User: How does a binder cover exposed leucines and methionines on a helical surface while also suiting the polar and charged residues around them? The target is a bacterial globin domain-containing protein.

Target: MNDEDIALIQTSWNRLMGREELMINSFYRLLFELHPEFESMFTHGWEVQRLKFITMLNLIVNGLDHLSALEEPLLELGRKHKHLNIDLEDYEQVNKILVRAIDEGSGKPLSDAEKTAWMNGLTLVSQIMDKESGDHS

Starting minibinder: RRRRRRRLSSARFRRILRTFERLAKANPDLFGDDEAIDDLIEALENMDPEDAIEEMLEFAVKLFVP

Model: It needs nonpolar side chains that fit the surface, and partners for any polar groups it buries. This binder lays its first and third helices across the site. All structures and binding changes here come from a computer model judging predicted interfaces, not from measurement.

User: Binder Ile16, in the first helix, rests against target Asn62. What does I16V do?

Model: Predicted binding is essentially unchanged. Valine touches target Leu59 and Asn62, so the extra carbon of isoleucine seems dispensable. The starting design stays.

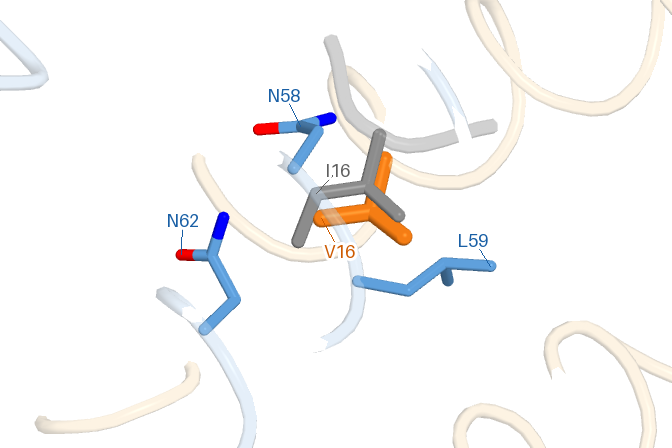
I16V beside target Asn58, Leu59 and Asn62, with the old side chain gray, the new one orange and target residues blue. Throughout, dashed lines are the polar contacts of just the one model drawn; only those that persist from model to model count as bonds in the text.

User: What about K62I? Binder Lys62, in the third helix, only grazes target Lys80.

Model: Predicted affinity is lower, and the model cannot place the variant reliably. So faint an original contact does not explain the loss.

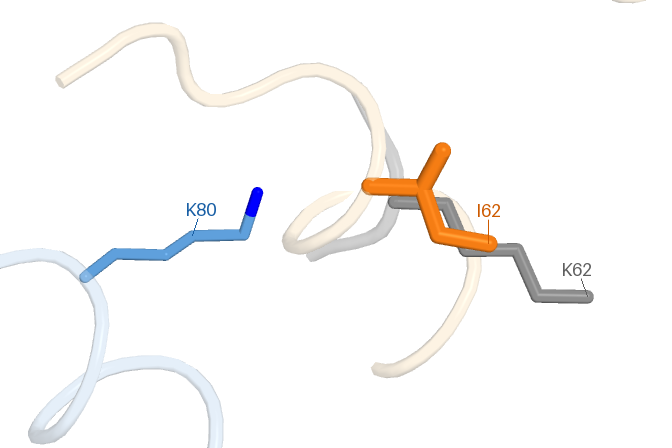
K62I near target Lys80.

User: Next door, binder Val61 sits among target Pro73, Glu76, Leu77 and Lys80. How does V61I fare?

Model: It is computed to be unfavorable. No dependable binding arrangement emerges, perhaps because this spot has little room for another carbon.

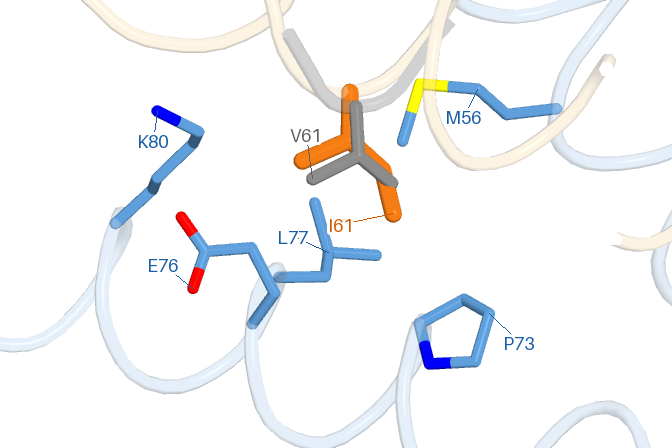
V61I among target Pro73, Glu76, Leu77 and Lys80.

User: And F20Q with N27R? Binder Phe20, in the first helix, brushes target Thr55, while Asn27, in the following loop, brushes target Val48.

Model: Predicted binding is much weaker, and the binder's placement is uncertain. Losing the aromatic ring may disturb the binder's own packing, but the edits cannot be judged separately.

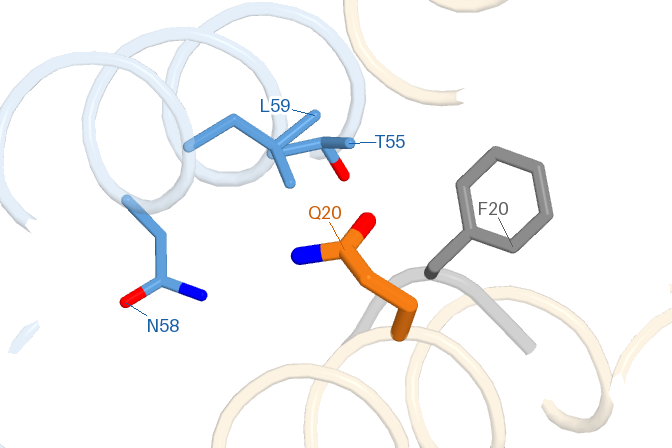
F20Q beside target Thr55, Asn58 and Leu59.

User: What if that loop residue near target Val48 changes alone, as N27S?

Model: The variant is about level by the score and is not kept. Serine also just skims Val48, suggesting that neither small polar side chain contributes much.

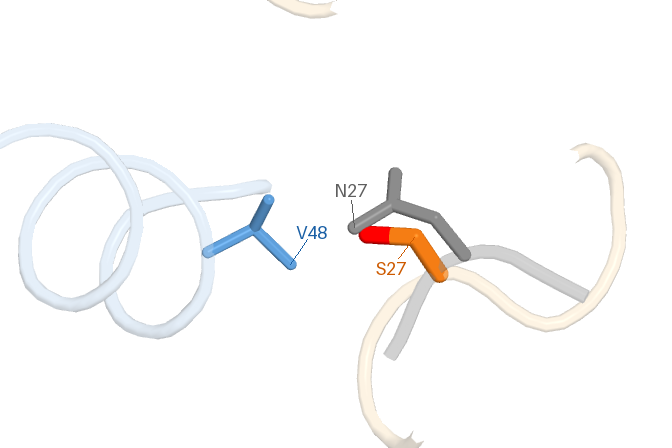
N27S near target Val48.

User: Binder Arg15, in the first helix, lies against target Met17. What follows from R15M?

Model: Predicted affinity hardly moves, so arginine stays. Methionine finds no lasting partner, and binder Val61 loses target Pro73. The arginine's contact appears to be worth little.

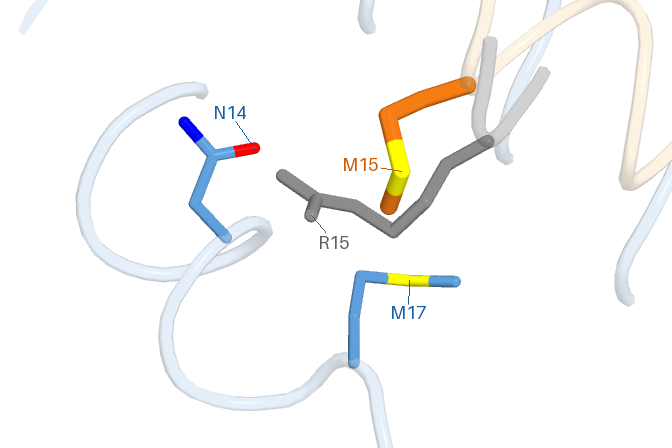
R15M beside target Asn14 and Met17.

User: Back at binder Val61, against target Pro73, Glu76, Leu77 and Lys80, what does V61Y do?

Model: Predicted binding is greatly reduced, with no trustworthy pose. Isoleucine hurts and the much larger tyrosine hurts more, which points to a size limit.

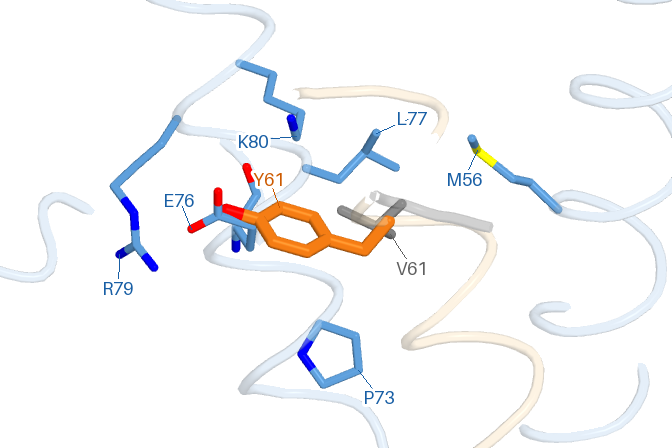
V61Y laid onto the earlier design's pose, among target Pro73, Glu76, Leu77 and Lys80.

User: Binder Leu23, in the first helix, meets target Leu51, Lys52 and Thr55. How about L23I?

Model: This variant is far inferior by the score and has no settled position on the target. The two residues are equal in size, so shape is the likely cause: isoleucine branches nearer the backbone and may not reach the same surface.

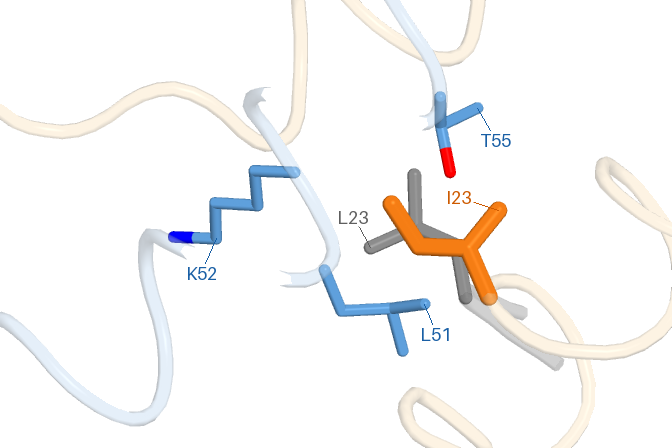
L23I against target Leu51, Lys52 and Thr55.

User: Suppose L23H at that spot comes with R12K. Binder Arg12, in the same helix, hydrogen-bonds to target Gln10 and Asn62.

Model: Predicted binding is weaker, and the new contacts cannot be read reliably. Lysine may miss arginine's hydrogen bonds, or polar histidine may suit leucine's place poorly.

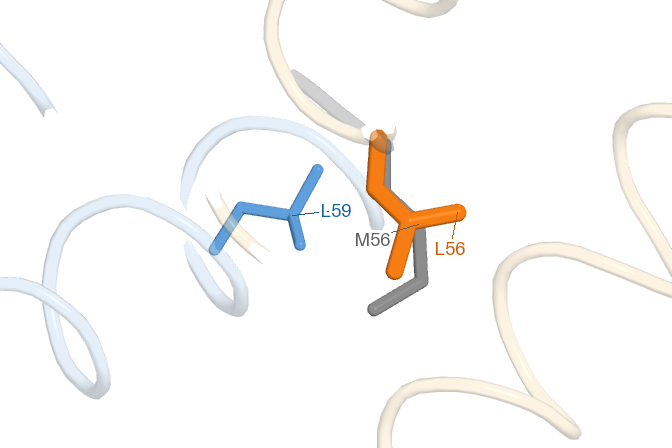
M56L beside target Leu59.

User: Taking the variants in their proper order, M56L comes before that pair. Binder Met56, in the third helix, contacts target Leu59. What is its effect?

Model: The edit lowers predicted affinity and leaves the complex poorly defined. Flexible, unbranched methionine may fit where branched leucine cannot.

User: And where does the R12K and L23H variant leave the design?

Model: With its weaker predicted binding, it is set aside too, so the starting sequence remains the best design so far.

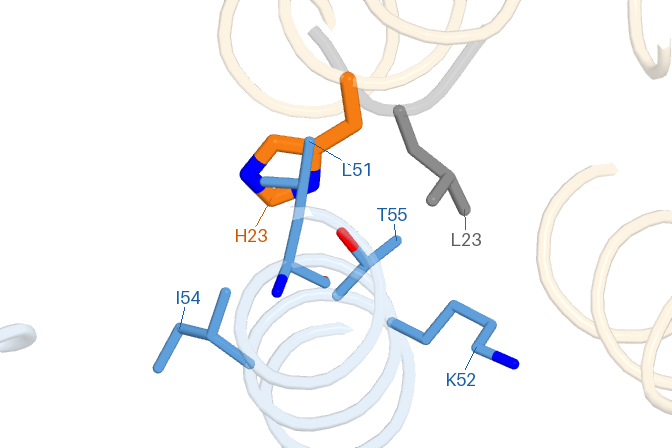
L23H laid onto the earlier design's pose, beside target Leu51, Lys52, Ile54 and Thr55.

User: In the third helix, binder Glu54 touches target Leu70, and binder Leu57 nestles among target Met56, Leu59, Ile60, Leu70, Pro73 and Leu74. What of E54Y with L57K?

Model: The pair is computed to be strongly unfavorable, and no clear pose forms. Burying lysine's charge in that oily patch is a plausible cause, though tyrosine may contribute.

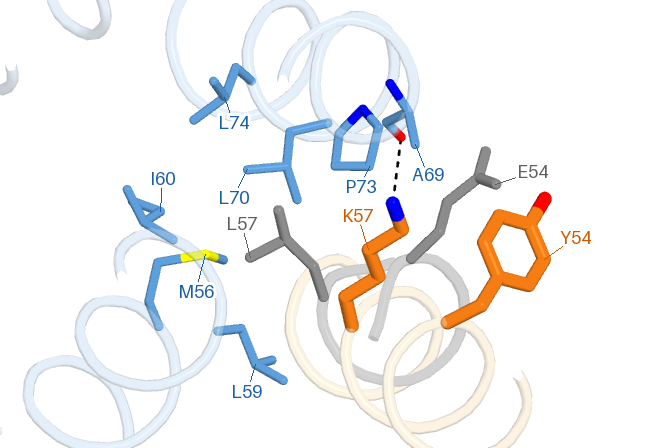
L57K and E54Y by target Met56, Leu59, Leu70 and Pro73.

User: Returning to binder Arg15 on target Met17, what does R15H give?

Model: Predicted binding is improved, making this the best design so far. Histidine keeps Met17 and also touches and hydrogen-bonds to target Glu20. Neither arginine nor methionine makes that bond, so it probably explains the gain, despite some lost third-helix contacts.

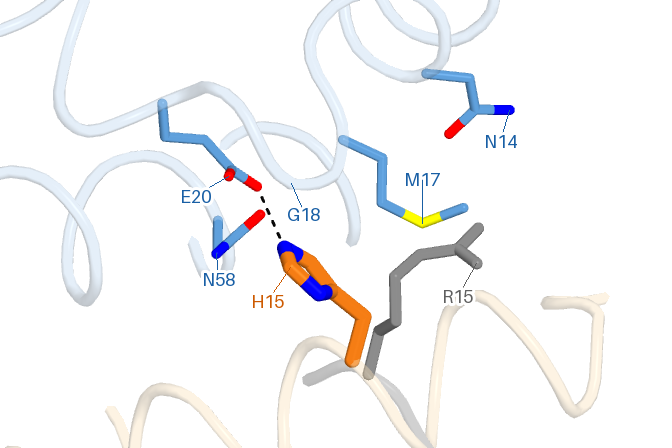
R15H beside target Asn14, Met17 and Glu20.

User: On that background, binder Phe20 lies on target Thr55, and binder Leu57 on target Met56, Leu59, Leu70 and Pro73. What about F20L with L57I?

Model: Predicted affinity is far lower, with no reliable placement. Both replacements are nonpolar, so shape seems to matter at one position or both.

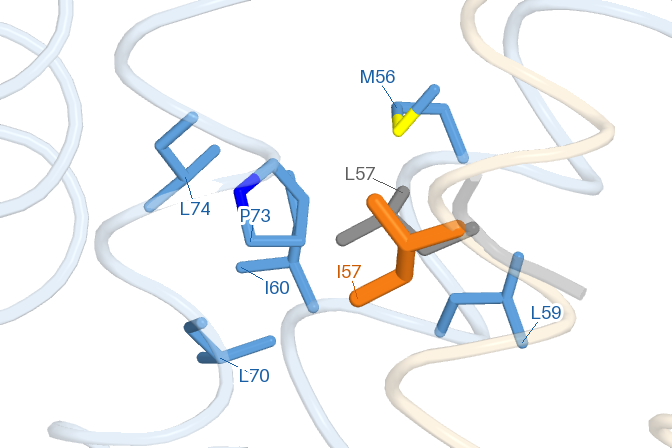
L57I among target Met56, Leu59, Leu70 and Pro73.

User: Binder Asn27 still hardly reaches target Val48. What happens with N27Y?

Model: There is no real change in predicted binding, and asparagine stays. The ring does settle against Val48, but that extra contact apparently adds little.

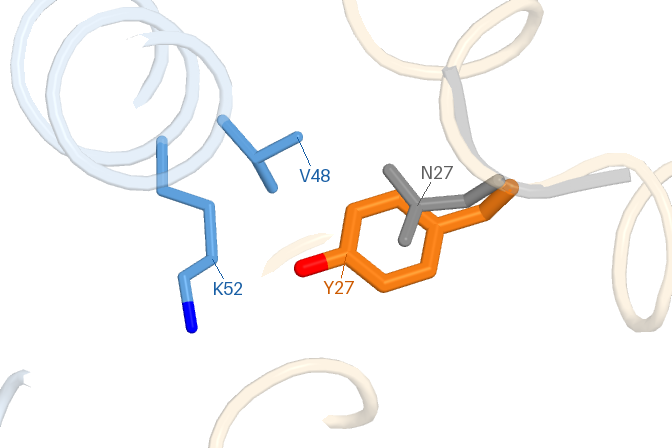
N27Y near target Val48 and Lys52.

User: Arg5, in the binder's opening loop, touches and hydrogen-bonds to target His66. And R5Y?

Model: It is computed to be roughly neutral and is not carried forward. Tyrosine lies on target Gly63 and Asp65 instead, and contacts appear elsewhere, including binder Arg7 with target Ala7. Gains and losses may cancel.

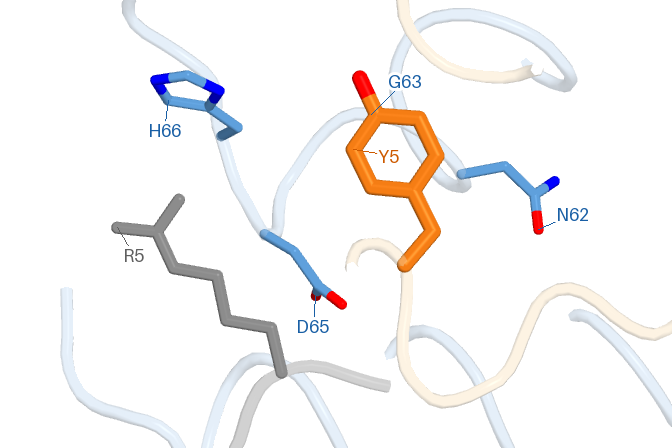
R5Y near target Gly63, Asp65 and His66, with the old binder laid onto the new pose.

User: In the first helix, binder Arg12 now leans on target Asn14, while binder Ala26 skims target Val48 and Leu51. How do R12M and A26H do together?

Model: Predicted binding is stronger, and both join R15H in the best design so far. Methionine spreads over target Asn14, Met17 and Asn62, and histidine rests on Val48. Either could supply the gain, which comes despite binder Glu50 nearing the like-charged target Asp65.

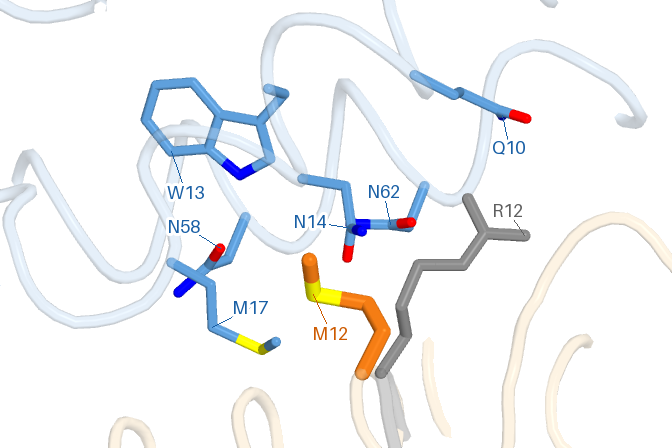
R12M among target Asn14, Met17 and Asn62.

User: Pro66, at the binder's C-terminus, makes only glancing contact with target Lys80 and His83. What does P66L do?

Model: Predicted affinity is higher, so the edit is kept. Leucine reaches target Met41, Phe42, His81 and Leu84, while binder Phe64 leaves target Leu77 and Lys80 for His44. Covering this largely nonpolar patch probably helps, though the rearranged tail may also matter.

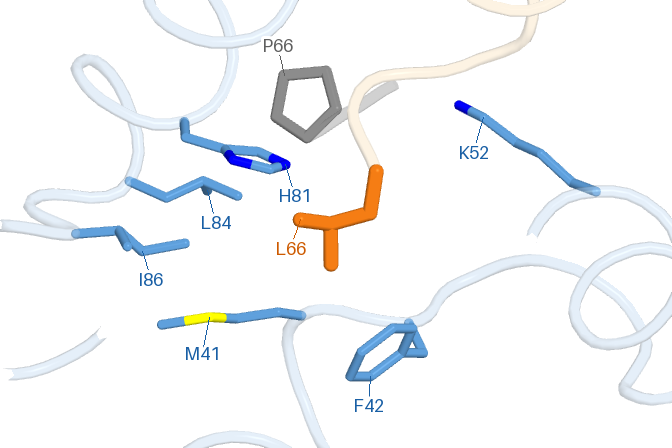
P66L by target Met41, Phe42, His81 and Leu84, with the old binder laid onto the new pose.

User: Binder Glu50, in the third helix, hydrogen-bonds to target His66. What about reversing its charge with E50K?

Model: Predicted binding is reduced, so glutamate stays. Lysine still touches His66 but loses the hydrogen bond, and binder His26 and Val61 shed contacts. These losses seem to outweigh a new salt bridge between binder Arg22 and target Glu21.

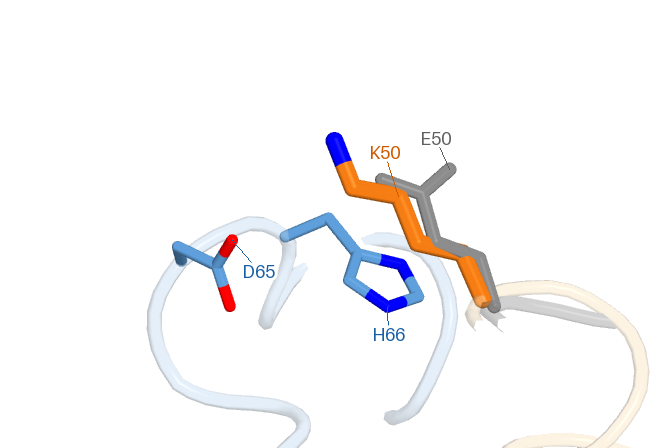
E50K beside target Asp65 and His66.

User: Which design is best overall, and what does this target want?

Model: The design with R12M, R15H, A26H and P66L is far superior to the start by the score, and its interface is confidently predicted.

Its sequence: RRRRRRRLSSAMFRHILRTFERLAKHNPDLFGDDEAIDDLIEALENMDPEDAIEEMLEFAVKLFVL

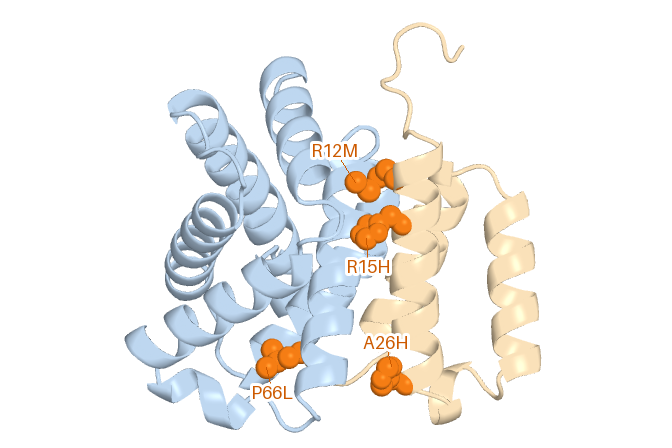
The whole final complex, with the target pale blue, the binder pale orange and side chains that differ from the start as orange spheres.

The predictions favor a closely fitted nonpolar center: binder Leu23 against target Leu51, Lys52 and Thr55, binder Met56 and Leu57 around target Leu59, and a small binder Val61 by target Pro73 and Leu77. Binder Leu66 extends that surface to target Met41 and Phe42.

At the rim, they favor hydrogen bonds from binder His15 to target Glu20 and from binder Glu50 to target His66. Binder Met12 and His26 are supported only as a pair, and the case for keeping Phe20 and Leu57 also rests on paired edits. Binder positions 5, 16 and 27 tolerate the single edits tried.

They argue against extra bulk at binder position 61, altered branching at 23 or 56, isoleucine at 62, lysine at 50 and, probably, a buried charge at 57.